# Minibinder mutations at the helix and strand surface of YkuJ

The surface this 92-residue minibinder covers on Leuconostoc YkuJ has two parts: a helical face, where hydrophobic side chains lie among acidic ones, and a neighboring strand with backbone available for hydrogen bonding. Two binder helices rest on the face, while the loop between them follows the strand.

Target sequence: MSPKKKQDTSNLKQILSRLRAMIDSNDNQYQTRRFDAFGIEAVSVDYDQLTGVWTVHEHREVRQFQFDDIDLVAIEIYDVLHDLRLIF

Starting binder: SKALILLYKQMIETQRLEMKGLKNILFRRAEEEQGAGPGTLYQTWSYATAKERKRLLEIIAMLIKLTAQLAAARAAEAAATGEPPEEDEENQ

The two are predicted to dock like this:
């Protein structure tokens, strides 16, 4: 079954967990994750492990934000994904 | 039961609307300082006061708590009706 229906992918706790995994990765200075909803890549997030800076790309709005705090990143992602649920 | 579900949904929406209002204020400040455009990398957190940042962090904590309370209220309602709890969420 497509995982579209019952799990709120915009759950803040789940978003924070995914972002923390980006901090904890040992592989590369740069980490990227996608946050999709309804089959759409709504948001992608870049993290620079050297500087501690996050970049959030909002693909539908065609805008990007820079943050230095994981909680602010999580709030931005949460808001974008919640707005998509209002449309779809 | 059903009243609790509605209460928690209203509380979540109230927190979300406050969050959105604060984010919009910070975004407008960033636009005024950095200029608007598709190539602009907005640094909205640079324009937040300590109070505004603290309030945003309080809202995220409250949303996590309220989401858990809503899930518990839905589970209780499902048990009372004899149906399995229906999660209002999507997976990811």

Nothing here is measured; both structures and outcomes are computed predictions. Each trial mutates the baseline, meaning the best design so far, initially the starting binder.

## Trial 1: M19→R + I60→T

M19→R + I60→T is worth a look, because it hardly moves predicted binding. On helix 1, R19 keeps target I75 but trades target Y78 and D79 for a salt bridge to target E76. On helix 2, the smaller T60 loses target L12 and L16. The binder shifts and picks up other helix 2 contacts, which may compensate. Neither mutation is kept.

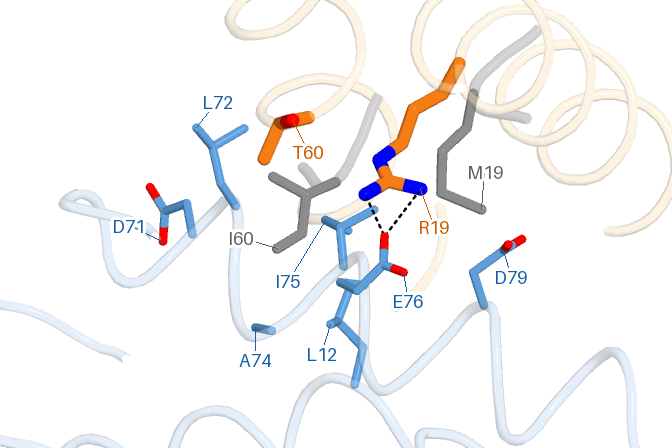
M19→R + I60→T, with old side chains gray, new ones orange, and target residues including L12, I75 and E76 blue. These views use one predicted model apiece and draw its polar contacts as dashes; the text goes by what most predictions agree on, which may be fewer bonds.

## Trial 2: L63→I

Against the baseline, L63→I likely ties on predicted binding. Either side chain sits against target L12 and Y78 from helix 2, suggesting that this hydrophobic spot accepts both shapes. The baseline stays.

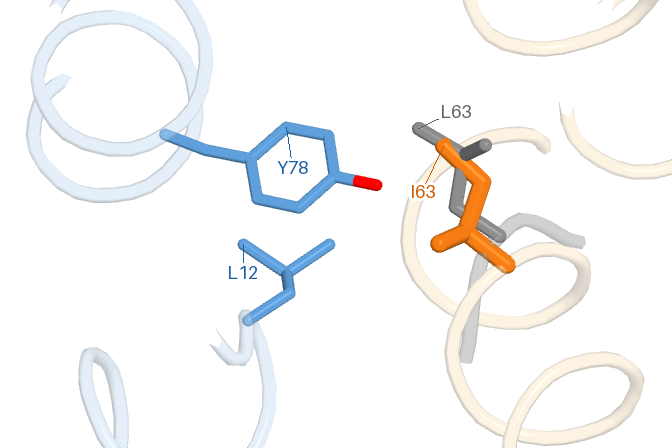
L63→I beside target L12 and Y78.

## Trial 3: I60→N

All told, the I60→N variant is predicted to bind more weakly. Asparagine hydrogen bonds to target D71 and still meets target I75, but gives up target L12 and L16. The polar bond probably cannot repay the lost hydrophobic packing, and I60 stays.

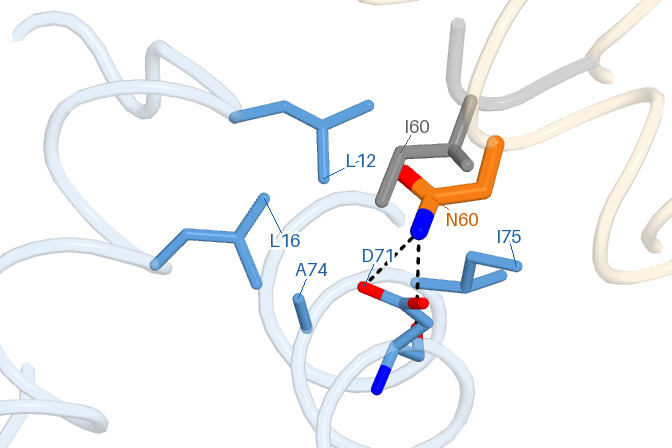
I60→N among target L12, L16, D71 and I75.

## Trial 4: W45→L + N91→Y

Summary for W45→L + N91→Y: a predicted setback. The loop tryptophan lies across target Q66, F67 and D68, whereas leucine finds no lasting partner, and the binder shifts. Tail position 91 only grazes target Q7 either way. The lost loop packing is a plausible cause, though the two mutations are not separated. Both are dropped.

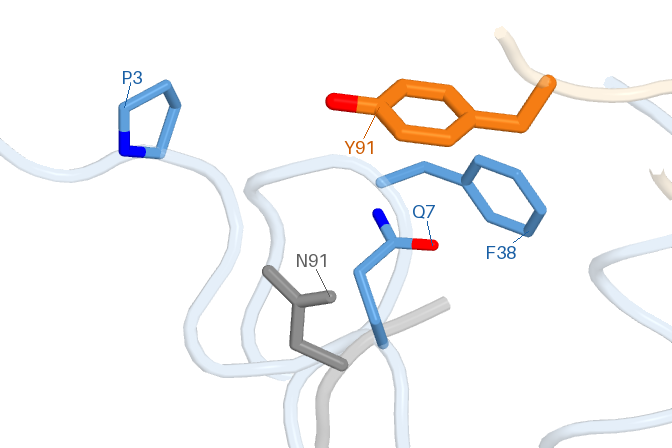
N91→Y with target P3, Q7 and F38, the old binder overlaid on the new pose.

## Trial 5: I64→W

With I64→W in place, modelled binding is far weaker than for the baseline. Tryptophan keeps target L12 and adds target K13, yet binder K23 stops packing against target E76 and D79. A bulky ring on helix 2 may disturb the fit elsewhere, so an added contact need not help. I64 remains.

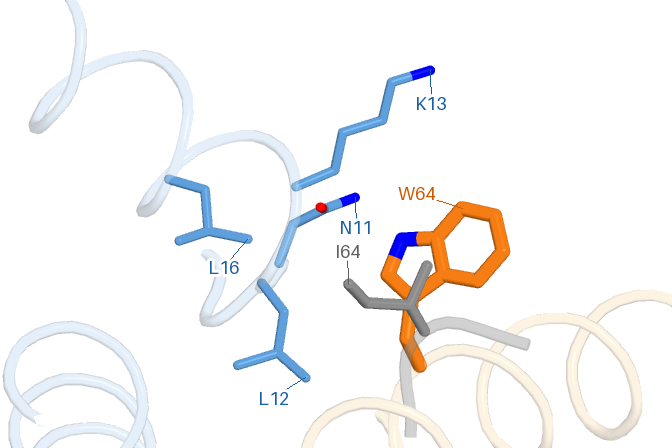
I64→W near target N11, L12, K13 and L16.

## Trial 6: T40→I + L63→I

T40→I + L63→I deserves a look, because it improves predicted binding. Loop position 40 gives up a backbone hydrogen bond to target Q64 and now only brushes it. I63 retains target L12 and Y78, while binder W45 gains target L72. Since L63→I alone ties, the gain probably involves I40 or the combination, although the contacts don't show how. This pair becomes the baseline.

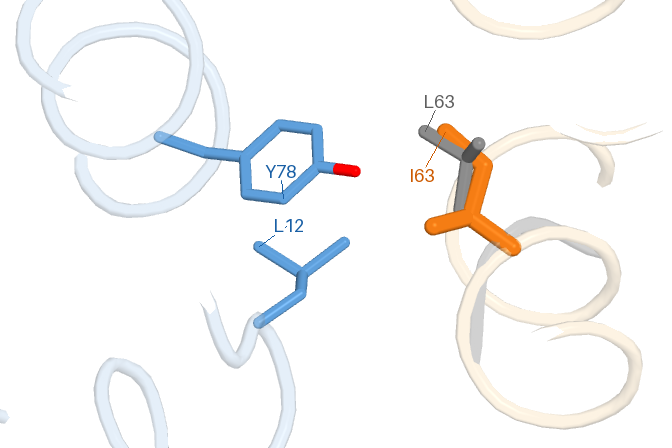
L63→I, one mutation of the pair, with target L12 and Y78.

## Trial 7: F27→M + I64→K

Against the new baseline, F27→M + I64→K likely loses on computed binding. On helix 1, M27 keeps target F65 and adds target R63. K64 exchanges packing on target L12 for a salt bridge to target D71. Binder K23 also ends up near target R63, so charge repulsion and lost hydrophobic contact could both contribute. Neither mutation carries forward.

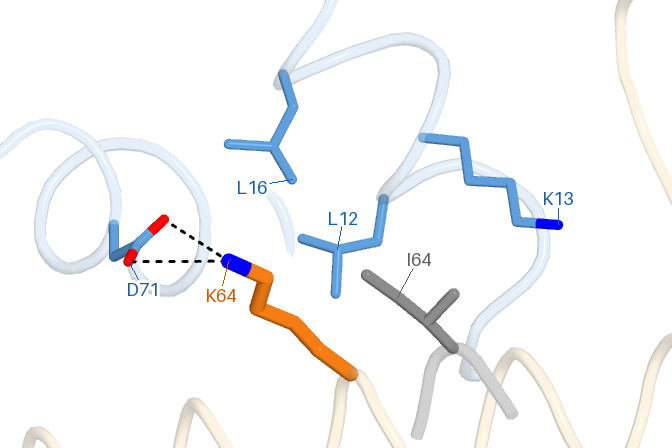
I64→K with target L12, K13, L16 and D71.

## Trial 8: R53→V + E90→D

Overall, the R53→V + E90→D variant is expected to bind far more weakly and is set aside. R53 on helix 2 only skims target D68, valine has no stable partner, and tail position 90 has none before or after. The binder shifts, losing loop contacts with target Q64. Removing a positive charge near an acidic loop may matter, but direct contacts don't explain so large a drop.

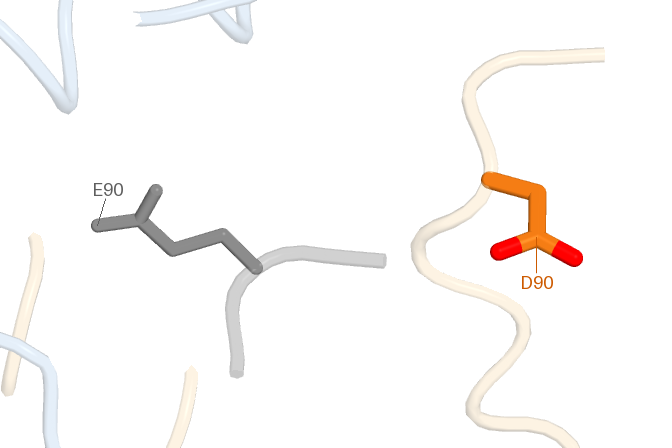
E90→D, the old binder overlaid on the new pose, with no target residue near enough to draw.

## Trial 9: I40→L + I63→L

Summary for I40→L + I63→L: a computed setback. L63 meets the same target pair, L12 and Y78. L40 makes a backbone hydrogen bond with target Q64, but binder P38 loses its own, and binder W45 loses its bond to target D68 and its contact with target L72. Those losses may outweigh the gain. Both isoleucines stay.

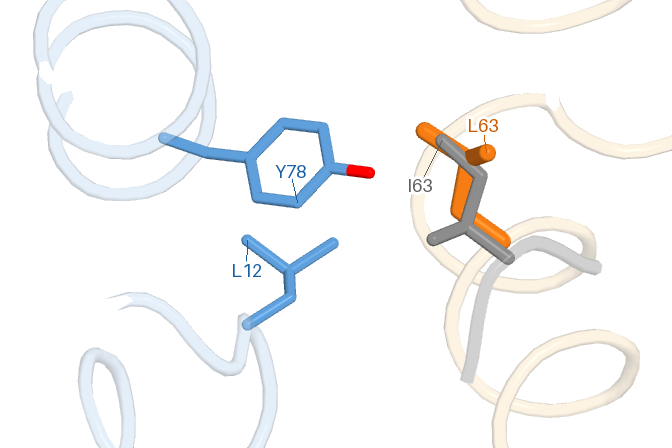
I63→L next to target L12 and Y78.

## Trial 10: G39→N

With G39→N in place, predicted binding is about the same as for the baseline. Either loop residue makes only glancing contact with target Q64, so the added amide seems to have little to do. Glycine is retained.

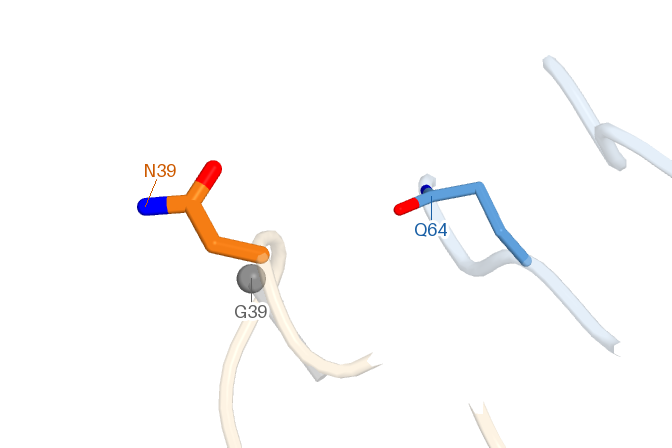
G39→N near target Q64.

## Trial 11: T44→W

T44→W is worth a look, because it greatly impairs predicted binding. In the loop, tryptophan keeps target F65 and adds target F67. On helix 1, however, M19 loses target Y78, and K23 loses packing with target I75 and E76. Accommodating the ring may unseat that helix. The baseline is unchanged.

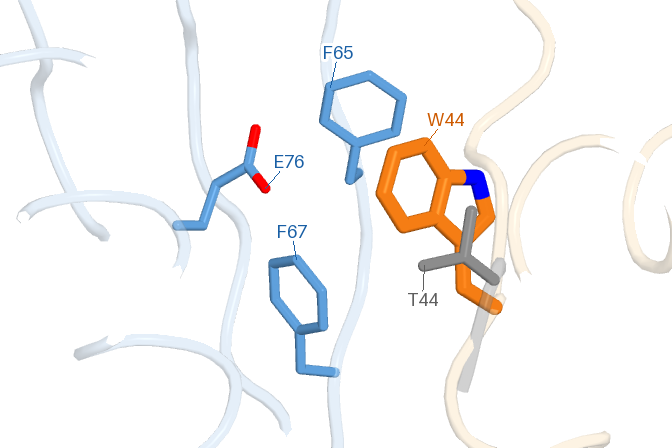
T44→W with target F65, F67 and E76.

## Trial 12: I40→L

Against the baseline, I40→L likely loses on modelled binding. Both side chains scarcely reach target Q64, but binder P38 again loses its backbone hydrogen bond to that residue. Isoleucine, which branches closer to the backbone than leucine, may shape the loop more favorably. I40 stays.

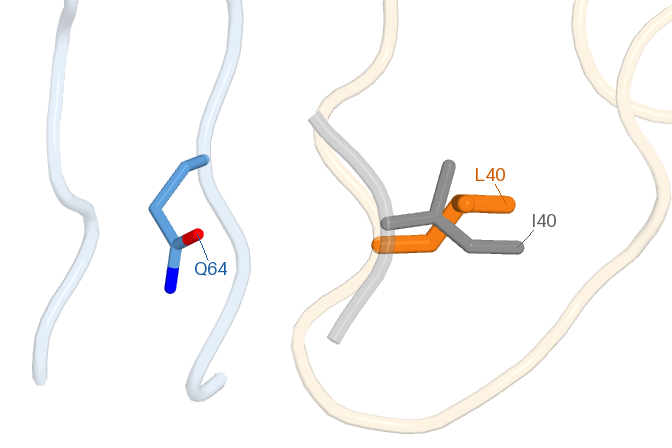
I40→L beside target Q64.

## Trial 13: W45→Y + L56→Y

All told, the W45→Y + L56→Y variant is predicted to bind far more weakly. Y45 meets target F67 and L72 but lacks tryptophan's hydrogen bond to target D68. On helix 2, Y56 keeps target L72 and I75, while helix 1 loses contacts with target I75 and Y78. Crowding is one possibility, though neither mutation is isolated. Both are discarded.

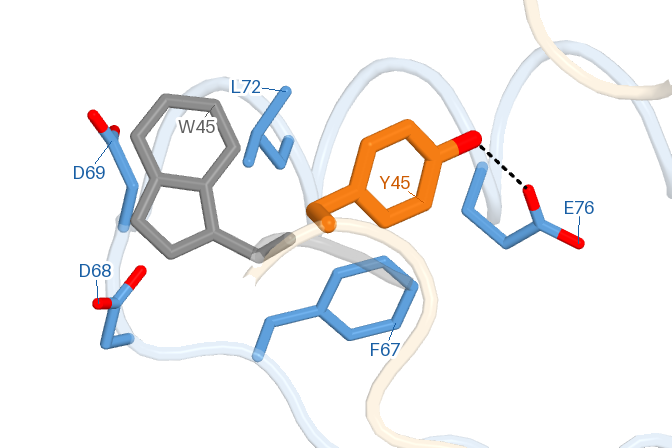
W45→Y among target F67, D68, D69 and L72.

## Trial 14: G39→S + W45→Y

Summary for G39→S + W45→Y: a neutral change in the prediction. S39 lightly touches target Q64 and Q66, and Y45 leaves target D68 and L72 to graze target D69. The binder shifts, bringing its F27, L41 and Y42 onto target F67, which may offset the loss. W45 thus looks replaceable in some settings, but the baseline stands.

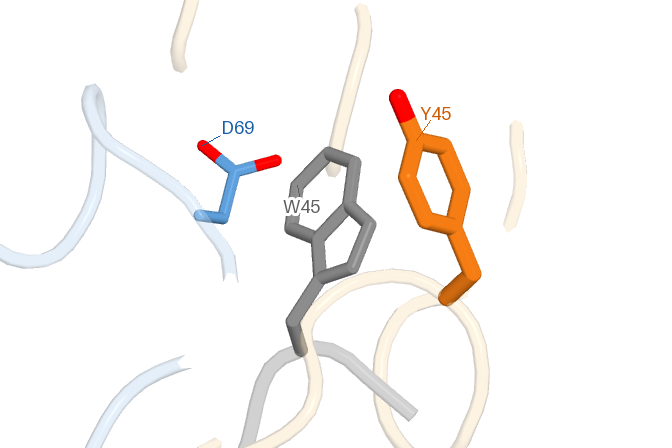
W45→Y near target D69, the old binder overlaid on the new pose.

## Trial 15: Y42→L + L57→K

With Y42→L + L57→K in place, computed binding roughly matches the baseline. In the loop, L42 keeps target F65 and the backbone bond to target Q66, but loses the one to target Q64. On helix 2, K57 forms salt bridges with target D69 and D71. Gains and losses may cancel, and neither mutation is adopted.

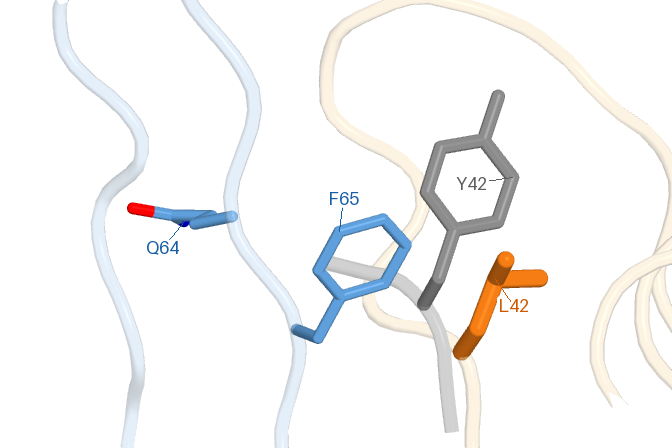
Y42→L beside target Q64 and F65.

## Trial 16: T44→K

T44→K deserves a look, because it greatly improves predicted binding. Threonine sits against target F65, whereas lysine lies against target D68. Other contacts rearrange: binder F27 gains target F67 and E76, and binder I40 replaces L41 against target Q64. The positive charge plausibly suits the acidic target loop, although the modelled contact is packing and not a salt bridge. K44 joins the baseline.

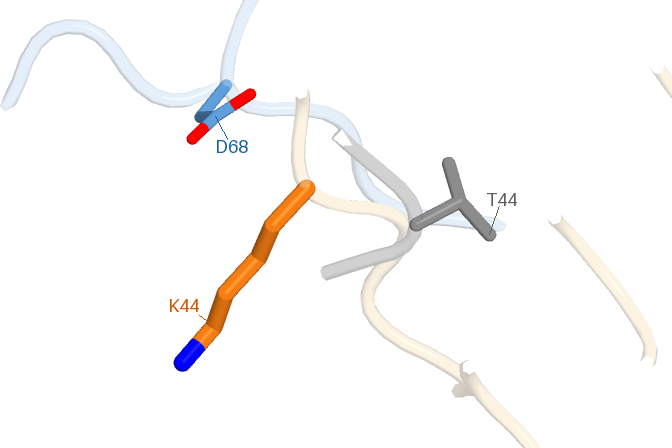
T44→K with target D68, the old binder overlaid on the new pose.

## Trial 17: Y42→M + W45→Y

Against this baseline, Y42→M + W45→Y likely loses on predicted binding. Y42 now spans target V53, Q66, F67 and D68, of which methionine keeps only Q66. Y45 meets target F67 but gives up a backbone bond to target D68 and packing with target D69 and L72. Reduced coverage probably explains the loss, and the pair is dropped.

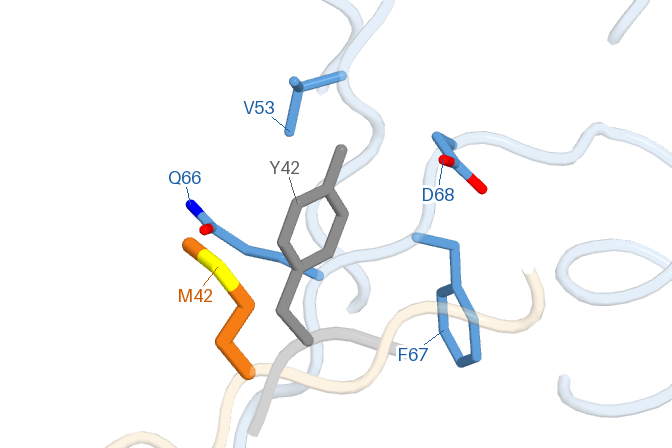
Y42→M with target V53, Q66, F67 and D68.

## Trial 18: I12→V + I60→V

Overall, the I12→V + I60→V variant is expected to bind about as well as the baseline. Binder position 12, on helix 1, only brushes target Y78 either way. V60 loses target D71 but holds target L12 and I75, apparently preserving enough hydrophobic contact. Neither valine is kept.

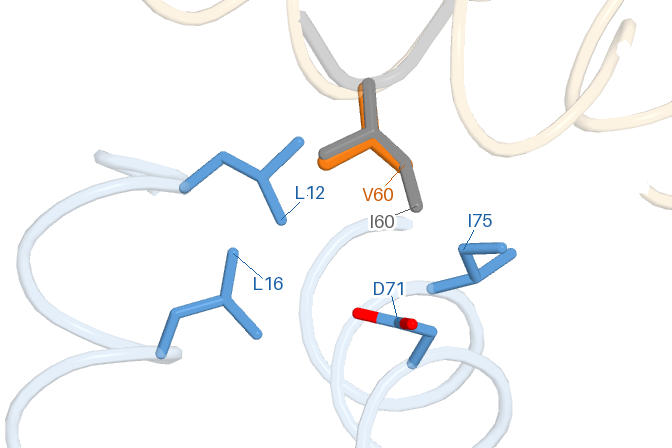
I60→V among target L12, L16, D71 and I75.

## Trial 19: Q43→Y

Summary for Q43→Y: a predicted neutral change. Tyrosine adds target F65 while keeping target F67 and the backbone hydrogen bonds to target Q66 and D68. This loop position probably works mainly through its backbone. Q43 stays.

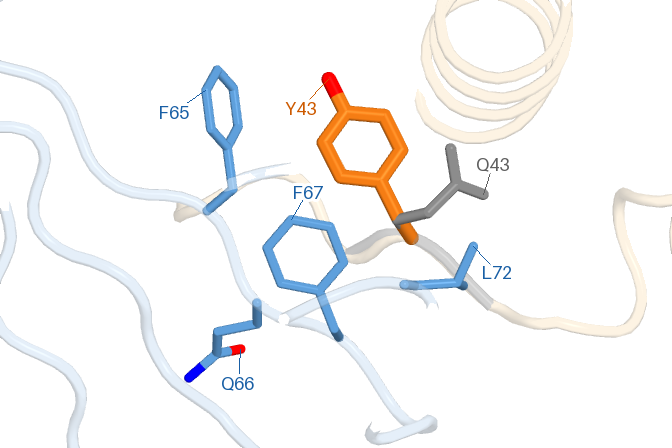
Q43→Y with target F65, Q66, F67 and L72.

## The best design and what YkuJ wants

The best variant carries T40→I + T44→K + L63→I. It ranks far above the start, with a confidently predicted interface.

Final binder: SKALILLYKQMIETQRLEMKGLKNILFRRAEEEQGAGPGILYQKWSYATAKERKRLLEIIAMIIKLTAQLAAARAAEAAATGEPPEEDEENQ

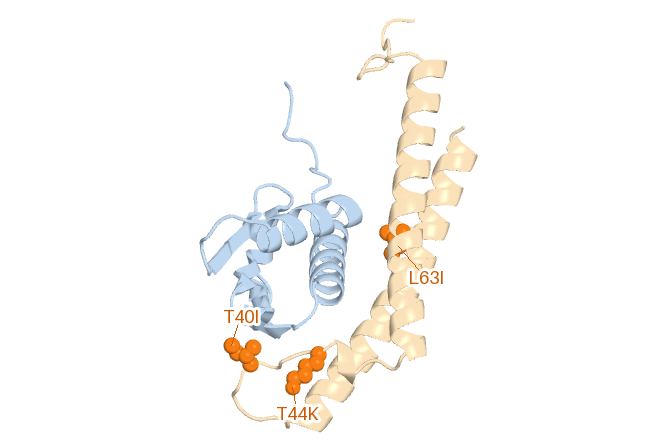
The final complex, with the target pale blue, the binder pale orange, and side chains that differ from the start as orange spheres.

On the helical face, the predictions favor moderately sized hydrophobic side chains: binder M19, L56, I60, I63 and I64 together cover target L12, I75 and Y78. Position 60 seems to prefer branching near the backbone, since valine and threonine tie in paired trials while asparagine loses. Alongside them, binder R16, K20 and K23 supply positive charge to target E76, D79 and D83, though none is varied here.

Along the strand, the predictions favor isoleucine at binder position 40 and especially lysine at 44. Positions 41 and 43 provide backbone hydrogen bonds, while aromatic F27, Y42 and W45 cover the strand and its surroundings.

The predictions argue against tryptophan at binder positions 44 and 64, asparagine at 60 and leucine at 40. R53→V and L56→Y also warrant caution, although each appears only within a pair.